A nanobody against putative DnaC

The nanobody covered a surface of putative DnaC where an arginine-rich helix lies near a short strand, with loops and a small helical segment alongside. This surface offered positive and negative charges, nonpolar side chains and exposed backbone.

Target sequence: MDQNTQNLTINNEEEYEKDGIIYCKTCNEPRTVEIPAIGIMRCHCSCQRKENEKKMIAGKIEELRKSSLIGSRFSNATFMTTEVTSKEFGLIYNRCRRYCEVADTVLSRGIGIYLYGEKGRGKTHLTACMANQLITQLHSVLFTNFSEISQAIKNTFGKQHIELGSGKTEQELMEKLAEVEFLFIDDFGTEKVSKGNEDLWLQGKVYDIINSRYVNNRPTIFTSNYSLRELVESRGVADKTVDRIMEMTEIMKLEGVSYRKLLHQSRELPF

Starting nanobody: EVQLVESGGGLVQAGGSLRLSCVASGIDLENVTMAWYRQPPGNERDWVATIKASRIDYADSVKGRFTVSRDNAKNTLYLQMNSLEPEDTATYYCWDLLFDIWGQGTLVTVSS

Predicted complex (target, then binder):
Amino acid sequence: MDQNTQNLTINNEEEYEKDGIIYCKTCNEPRTVEIPAIGIMRCHCSCQRKENEKKMIAGKIEELRKSSLIGSRFSNATFMTTEVTSKEFGLIYNRCRRYCEVADTVLSRGIGIYLYGEKGRGKTHLTACMANQLITQLHSVLFTNFSEISQAIKNTFGKQHIELGSGKTEQELMEKLAEVEFLFIDDFGTEKVSKGNEDLWLQGKVYDIINSRYVNNRPTIFTSNYSLRELVESRGVADKTVDRIMEMTEIMKLEGVSYRKLLHQSRELPF
Amino acid sequence: EVQLVESGGGLVQAGGSLRLSCVASGIDLENVTMAWYRQPPGNERDWVATIKASRIDYADSVKGRFTVSRDNAKNTLYLQMNSLEPEDTATYYCWDLLFDIWGQGTLVTVSS
Repeated sequence: MDQNTQNLTINNEEEYEKDGIIYCKTCNEPRTVEIPAIGIMRCHCSCQRKENEKKMIAGKIEELRKSSLIGSRFSNATFMTTEVTSKEFGLIYNRCRRYCEVADTVLSRGIGIYLYGEKGRGKTHLTACMANQLITQLHSVLFTNFSEISQAIKNTFGKQHIELGSGKTEQELMEKLAEVEFLFIDDFGTEKVSKGNEDLWLQGKVYDIINSRYVNNRPTIFTSNYSLRELVESRGVADKTVDRIMEMTEIMKLEGVSYRKLLHQSRELPF
Repeated sequence: EVQLVESGGGLVQAGGSLRLSCVASGIDLENVTMAWYRQPPGNERDWVATIKASRIDYADSVKGRFTVSRDNAKNTLYLQMNSLEPEDTATYYCWDLLFDIWGQGTLVTVSS
């Protein structure tokens, strides 16, 4: 006796019916189930569950990408599409890629990267590849520079004045910078901190952000045209800031001499 | 080329002490993340400790007994092992995180 199988629309391209139950043509699992006292209802086969999972993951990636502030110029930078044209670039490329392969480890230990070298060597491209990869791994990323951070903080002063002096917006910015899993600071040291000048306020904010991430084991990835020594000697960056960066980063120089080609990964890291 | 060479293993009685060395060439240990691992006979490798700059983390099983240190002038990583127990018997390896390079290992045997 046919009971309660009404109003179920079959998709003949993907489904077939047998004994009152609708099945997936691909995996042969049921797409309906009989529930006592209720009747026959739709359920998901493995194919549908996998598709729903893919959609949920894609949505999370899109949210992370939007919040990352990665500009449209770099949104398509991936390791897969990057040409490795020299031994030196290849060495750094492989270490950046390996970093992402061990993201959970470096995240738990607060290990970042300080990638420096001459302008135009592909530093920002490589760190953009890292950022995009980490996003596909469902990690939160913020990709910015201290010029943008400085401007954002100064804009809160105007809002603070208009909104009765609230520090709320600056506090929110500083919390986001301290809490995002991976913070990318592009072009560090570009603005020279002047000899005897009043930029002590900005240096204090730079140190506060970096130190907060160090204390909380949050990785920070830098690009710079300057070595850490040059940051102190010629760019006016405070010694304590450079000391902190040295402690929390793997330091890499990008030059035009290659060492080797792409490394395979596969190793699970137990720590 | 990057190479890591461990040494200092040997036979020691329970309660004793031993210091392992890992000499690196081709990399500057000051600025890289290194770890000590150990492989007990017939078992998988176990994490012992990780060092980056002045930050050192230890496995719970060795906390308070093992100390990691580094000599930058000699480009050498050390593992000082105190209050050794038979369960510490293993081949000990040093390892570089971002190059994924292991030394050959040095055997430590702790007798009861």

Residues are numbered sequentially along each chain, without an antibody numbering scheme. At the start, the binder's CDR1 lay against the target's I111, E250 and I251, CDR2 reached R109, N217, E247 and T249, and CDR3 met R95, R98, Y99 and E250. The structures were computed and every statement about binding was inferred from them, with nothing measured. Each mutant was compared with its parent, the best design up to that point.

1. The first mutant carried L98F in CDR3, and predicted binding was sharply reduced. The binder's leucine had nestled against the target's R98, Y99 and E250, whereas the phenylalanine mutant could not be placed reliably. Both side chains are nonpolar, so the larger, flatter ring may have been a poor fit for the space.

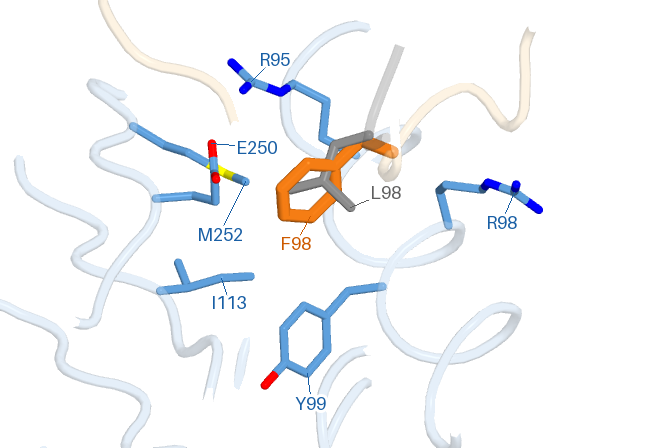
The L98F site with target R98, Y99 and E250, showing the old side chain in gray, the new one in orange and target residues in blue, as in all close-ups. Here and below, any dashes link polar atoms that lie close in one sampled model; only those that persist from model to model count as bonds in the text.

2. L98D, at the same position, came out far behind in the prediction. No dependable binding arrangement emerged. Aspartate presumably gave up leucine's nonpolar contact with target Y99 and the stem of R98, while bringing a negative charge near E250.

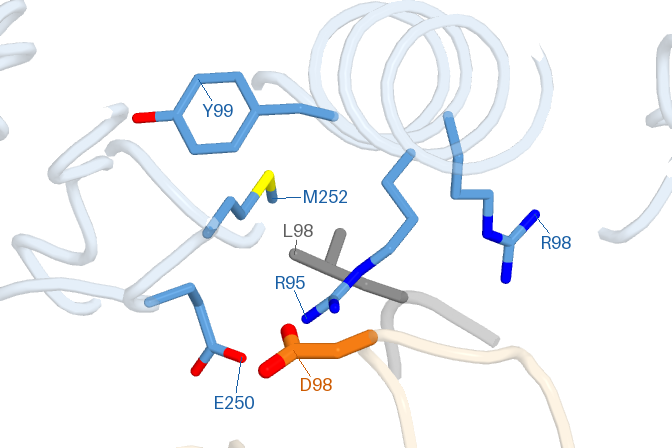
L98D overlaid on the parent's pose, with target R98, Y99 and E250.

3. With N31F in CDR1 and K52R in CDR2, the modelled interaction got much stronger. The binder's N31 had simply touched target I251; F31 kept that contact and added a hydrogen bond between the two backbones. K52 had rested on target T249 and bonded to its backbone, whereas R52 lay against I111 and M248 and bonded to the backbone of E247. The binder's T33 lost contact with I111, and R55 lost its bond to the R109 backbone. Better coverage of nonpolar surface could explain the gain, though neither mutation could be credited alone. This mutant became the parent.

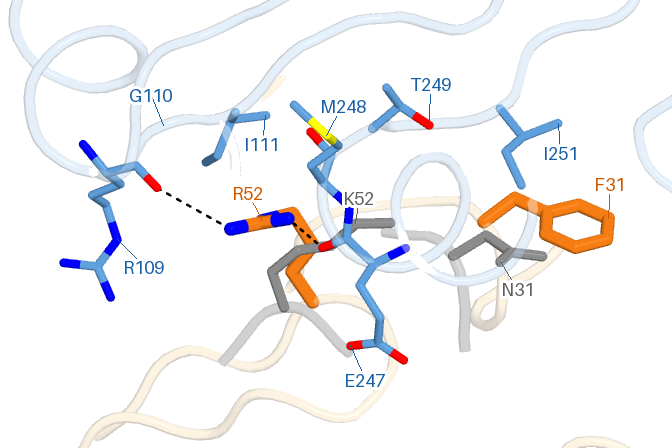
N31F and K52R with target I111, E247, M248, T249 and I251.

4. The predicted effect of A53N in CDR2 was strongly negative. The small alanine had sat against target E247, and with asparagine the position of the nanobody became uncertain. There may have been little room for a larger side chain there.

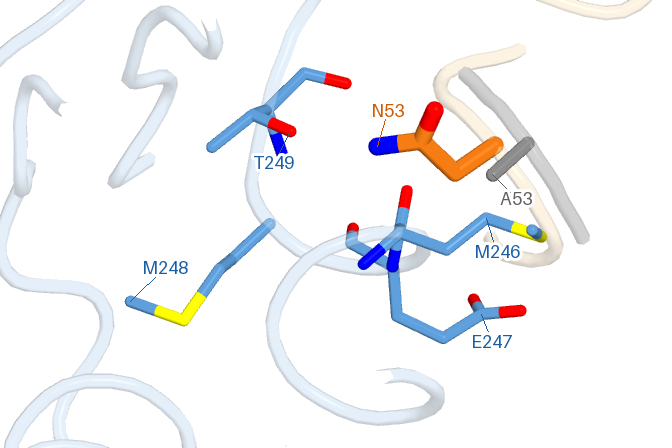
A53N overlaid on the parent's pose, with target M246, E247, M248 and T249.

5. L98E in CDR3 left the modelled interaction far weaker. Leucine's contacts with target R98, Y99 and E250 gave way to a complex that could not be modelled with confidence. Glutamate reaches farther than aspartate, but it probably posed the same problem of a charge in a site suited to hydrocarbon.

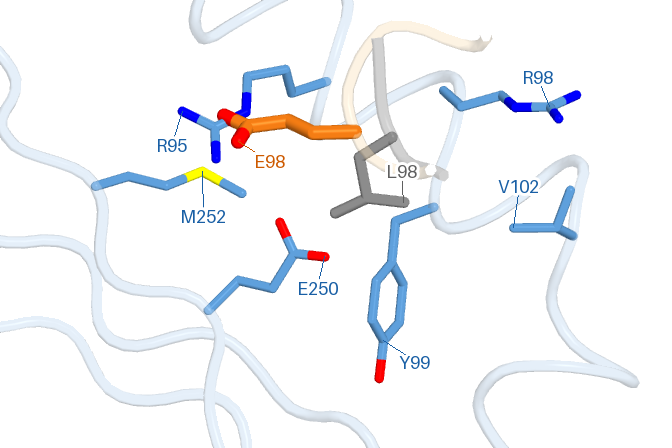
L98E overlaid on the parent's pose, with target R98, Y99 and E250.

6. A mutant combining R52V in CDR2 with D100E in CDR3 fell far behind in the prediction. Valine only grazed the target from M246 to E250, losing arginine's contacts with I111 and M248 and its bond to the E247 backbone. E100 kept the salt bridge to target R98 but not aspartate's close packing. The binder's S54 also lost its hydrogen bond to E247, and new contacts from W47, D96 and L97 did not compensate. Valine was plausibly too short, but the two mutations were not separated.

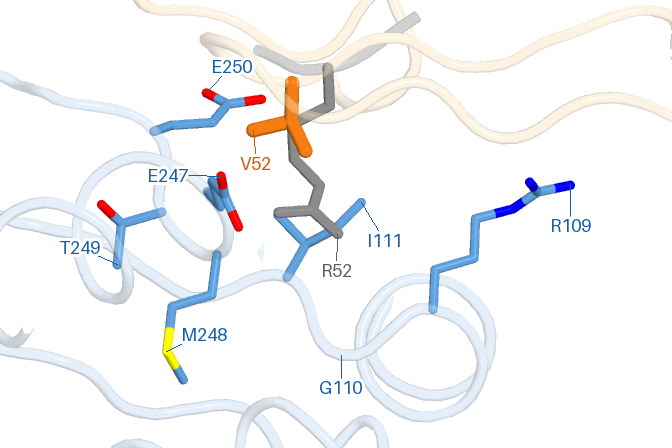
The R52V site of the double mutant, with target I111, E247, M248 and T249.

7. T33S in CDR1 greatly reduced predicted binding. Threonine had hydrogen-bonded to target E250 through both backbone and side chain, and the serine mutant had no trustworthy placement. Serine keeps the hydroxyl, so the missing methyl group may have helped to orient it or to fill space beside target I111.

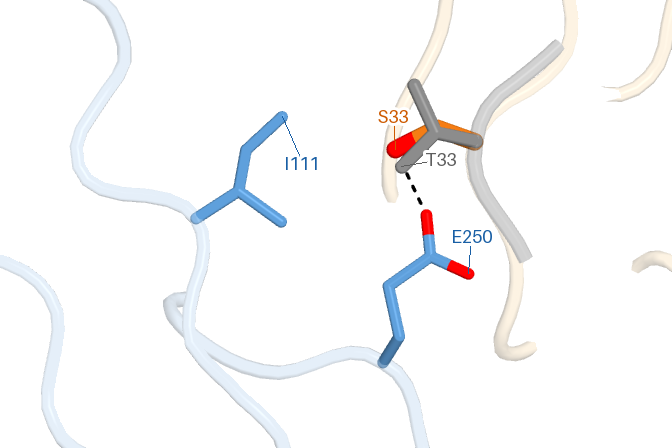
T33S with target I111 and E250.

8. For L98S in CDR3, the predicted effect was heavily negative. The model gave no reliable complex to replace leucine's fit against target R98, Y99 and E250. Since serine is small and uncharged, neither crowding nor repulsion could account for all the results here, and the site seemed to need leucine's shape and nonpolar character together.

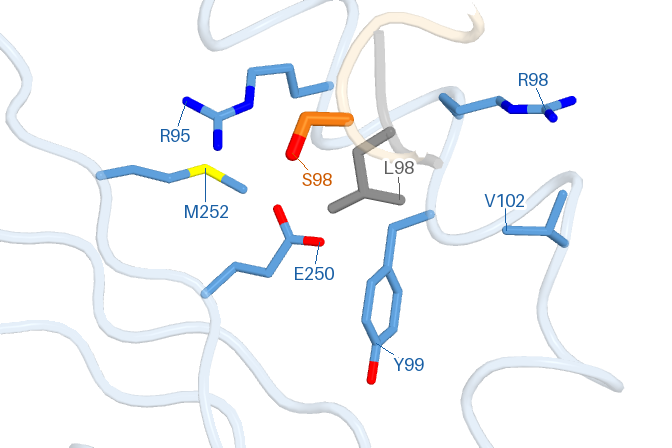
L98S overlaid on the parent's pose, with target R98, Y99 and E250.

9. F31Y in CDR1, together with A53L in CDR2, made the modelled interaction much weaker. Y31 merely brushed target E250 and I251, without phenylalanine's packing or backbone hydrogen bond. L53 still touched target E247, as alanine had, but the binder's S54 lost its bond to that residue and L98 lost contact with target R98. The added hydroxyl, the bulkier leucine or both may have pushed the loops out of place.

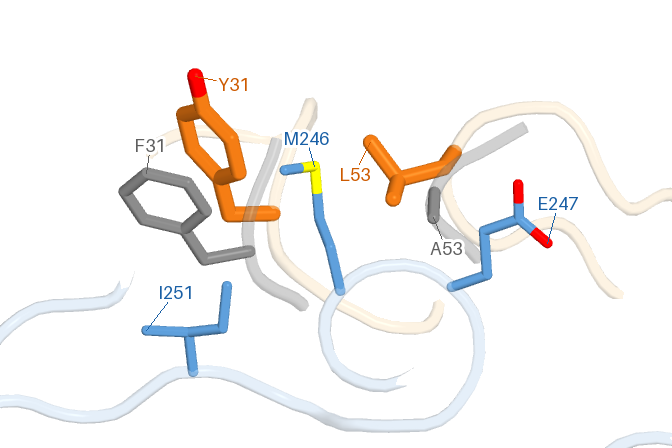
F31Y and A53L with target M246, E247 and I251.

10. The CDR1 mutant T33H came out behind in the prediction. Histidine kept the backbone bond to target E250 and lay against T249 and E250, but its side chain bonded to the T249 backbone in place of E250. The nanobody shifted: R52 left target I111 and M248, S54 lost its bond to E247, and D96 came near the like-charged E250. New contacts from the binder's A53 to M246 and L97 to V102 were not enough. The ring apparently fitted only at its neighbors' expense.

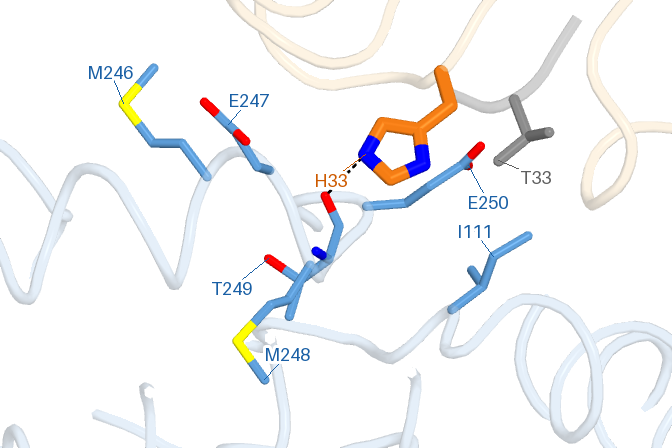
T33H with target I111, M248, T249 and E250.

11. L98D was tried again, now in the parent carrying F31 and R52, and predicted binding was again greatly reduced. Once more the mutant had no credible docked position. The changes in the other loops evidently could not make up for losing leucine's contacts with target R98, Y99 and E250.

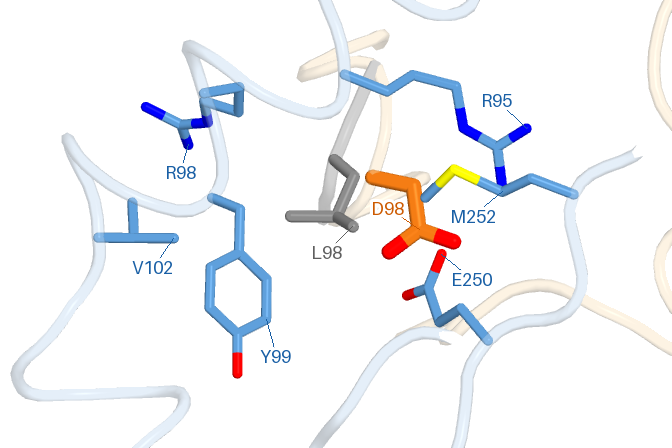
L98D overlaid on the pose of its parent, with target R98, Y99, V102 and E250.

12. D100A in CDR3 had a large negative predicted effect. Alanine still touched target R98 but could not form aspartate's salt bridge. The binder gained contacts from T33 to I111 and from W47 to R109, without recovering the loss. This single mutation suggested that pairing with the charge of R98 mattered more than merely touching it.

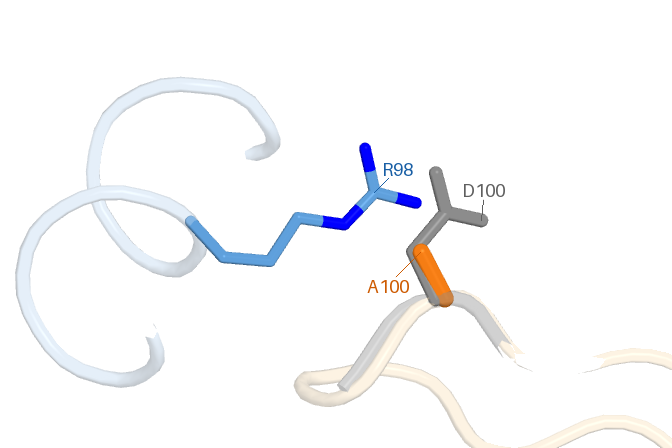
D100A with target R98.

13. With F99T in CDR3, predicted binding was improved. Threonine lay against target R95, as phenylalanine had. The only other change brought the binder's D96 near target E250, an ordinarily unfavorable meeting of like charges, so the contacts did not explain the gain. The mutant was carried forward as the parent.

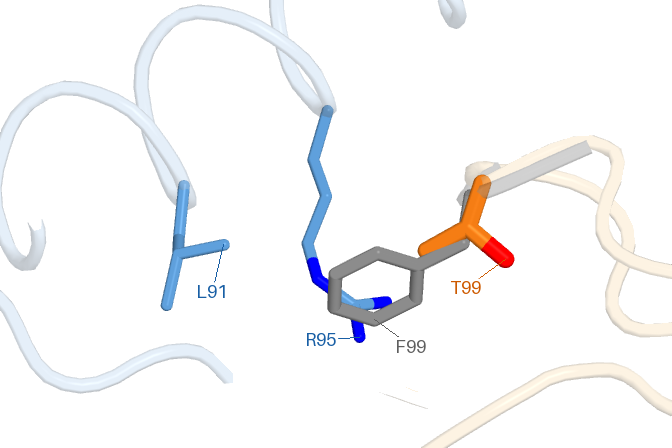
F99T with target L91 and R95.

14. R52F in CDR2 came out ahead in the prediction. In the parent, arginine had hydrogen-bonded to the backbone of target R109 and E247 while lying against I111 and M248. Phenylalanine gave up those bonds, kept both nonpolar contacts and added T249, and the binder's D96 was no longer close to E250. Filling this largely nonpolar patch thus seemed more useful than arginine's charge or hydrogen bonds. This mutant became the new parent.

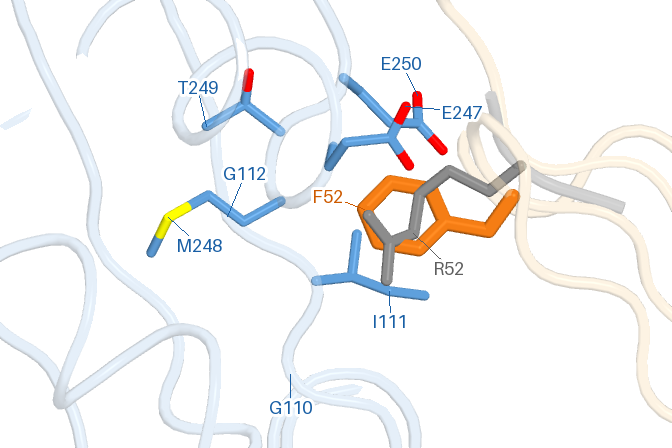
R52F with target I111, E247, M248 and T249.

15. The modelled interaction got far weaker with L97D in CDR3. Aspartate kept the backbone hydrogen bond to target R98 and added a salt bridge to it, but lost leucine's contact with V102. Elsewhere, the binder's V32 gained contact with R95, while D57 lost its salt bridge to R109 and S54 its backbone bond to E247. The new charge pair apparently cost more in nonpolar contact and CDR2 anchoring than it returned.

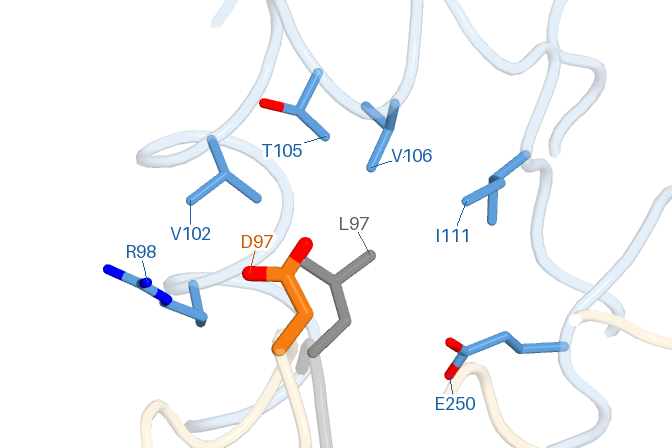
L97D with target R98, V102, T105 and V106.

16. F52W and S54M, both in CDR2, put the mutant far behind in the prediction. Tryptophan lay against target R109 and I111, giving up phenylalanine's contacts with M248 and T249. Methionine found no lasting partner, where serine had bonded to E247 through backbone and side chain. An oversized ring, the missing hydroxyl or both could have been responsible.

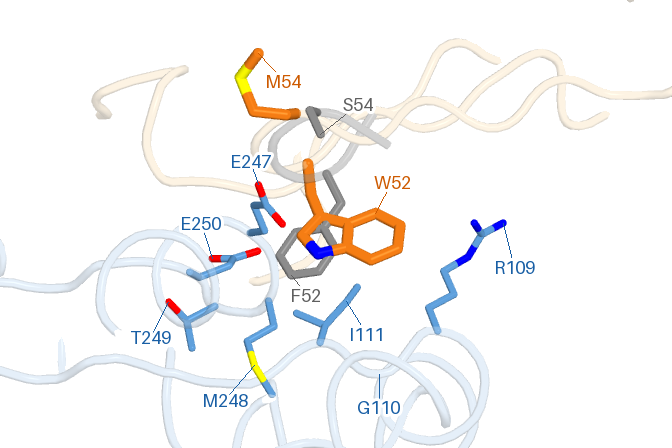
F52W and S54M with target R109, I111, E247, M248 and T249.

The best design overall was mutant 14, which differed from the start by N31F, K52F and F99T. Its predicted binding was greatly improved over the starting nanobody, and its interface was modelled with confidence.

Final nanobody: EVQLVESGGGLVQAGGSLRLSCVASGIDLEFVTMAWYRQPPGNERDWVATIFASRIDYADSVKGRFTVSRDNAKNTLYLQMNSLEPEDTATYYCWDLLTDIWGQGTLVTVSS

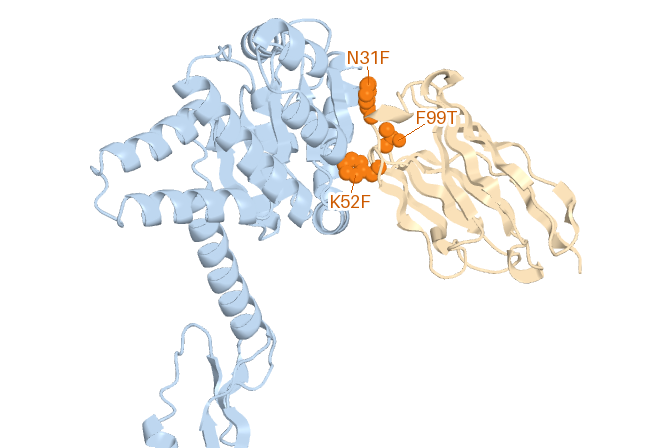
The final complex, with the target in pale blue, the binder in pale orange and the side chains that differ from the start as orange spheres.

For this target, the predictions favored well-fitted nonpolar side chains supported by specific polar contacts. Against the helix, they favored binder L98 beside target R95, R98, Y99 and E250, L97 beside V102, and D100 paired with R98. Threonine was preferred to phenylalanine at binder position 99, although it had no steady contact in the final model. Along the strand and its neighbors, they favored binder F52 over target I111, M248 and T249, and T33 bonded to E250. The best design also held F31 against target I251 and the small A53 and S54 against E247, with R55 bonded to N217 and D57 paired with R109, though of these only position 53 was changed on its own. The predictions argued against aromatic, acidic or small polar replacements for binder L98, aspartate at 97, serine or histidine at 33, added bulk at 53, and removal of the negative charge at 100.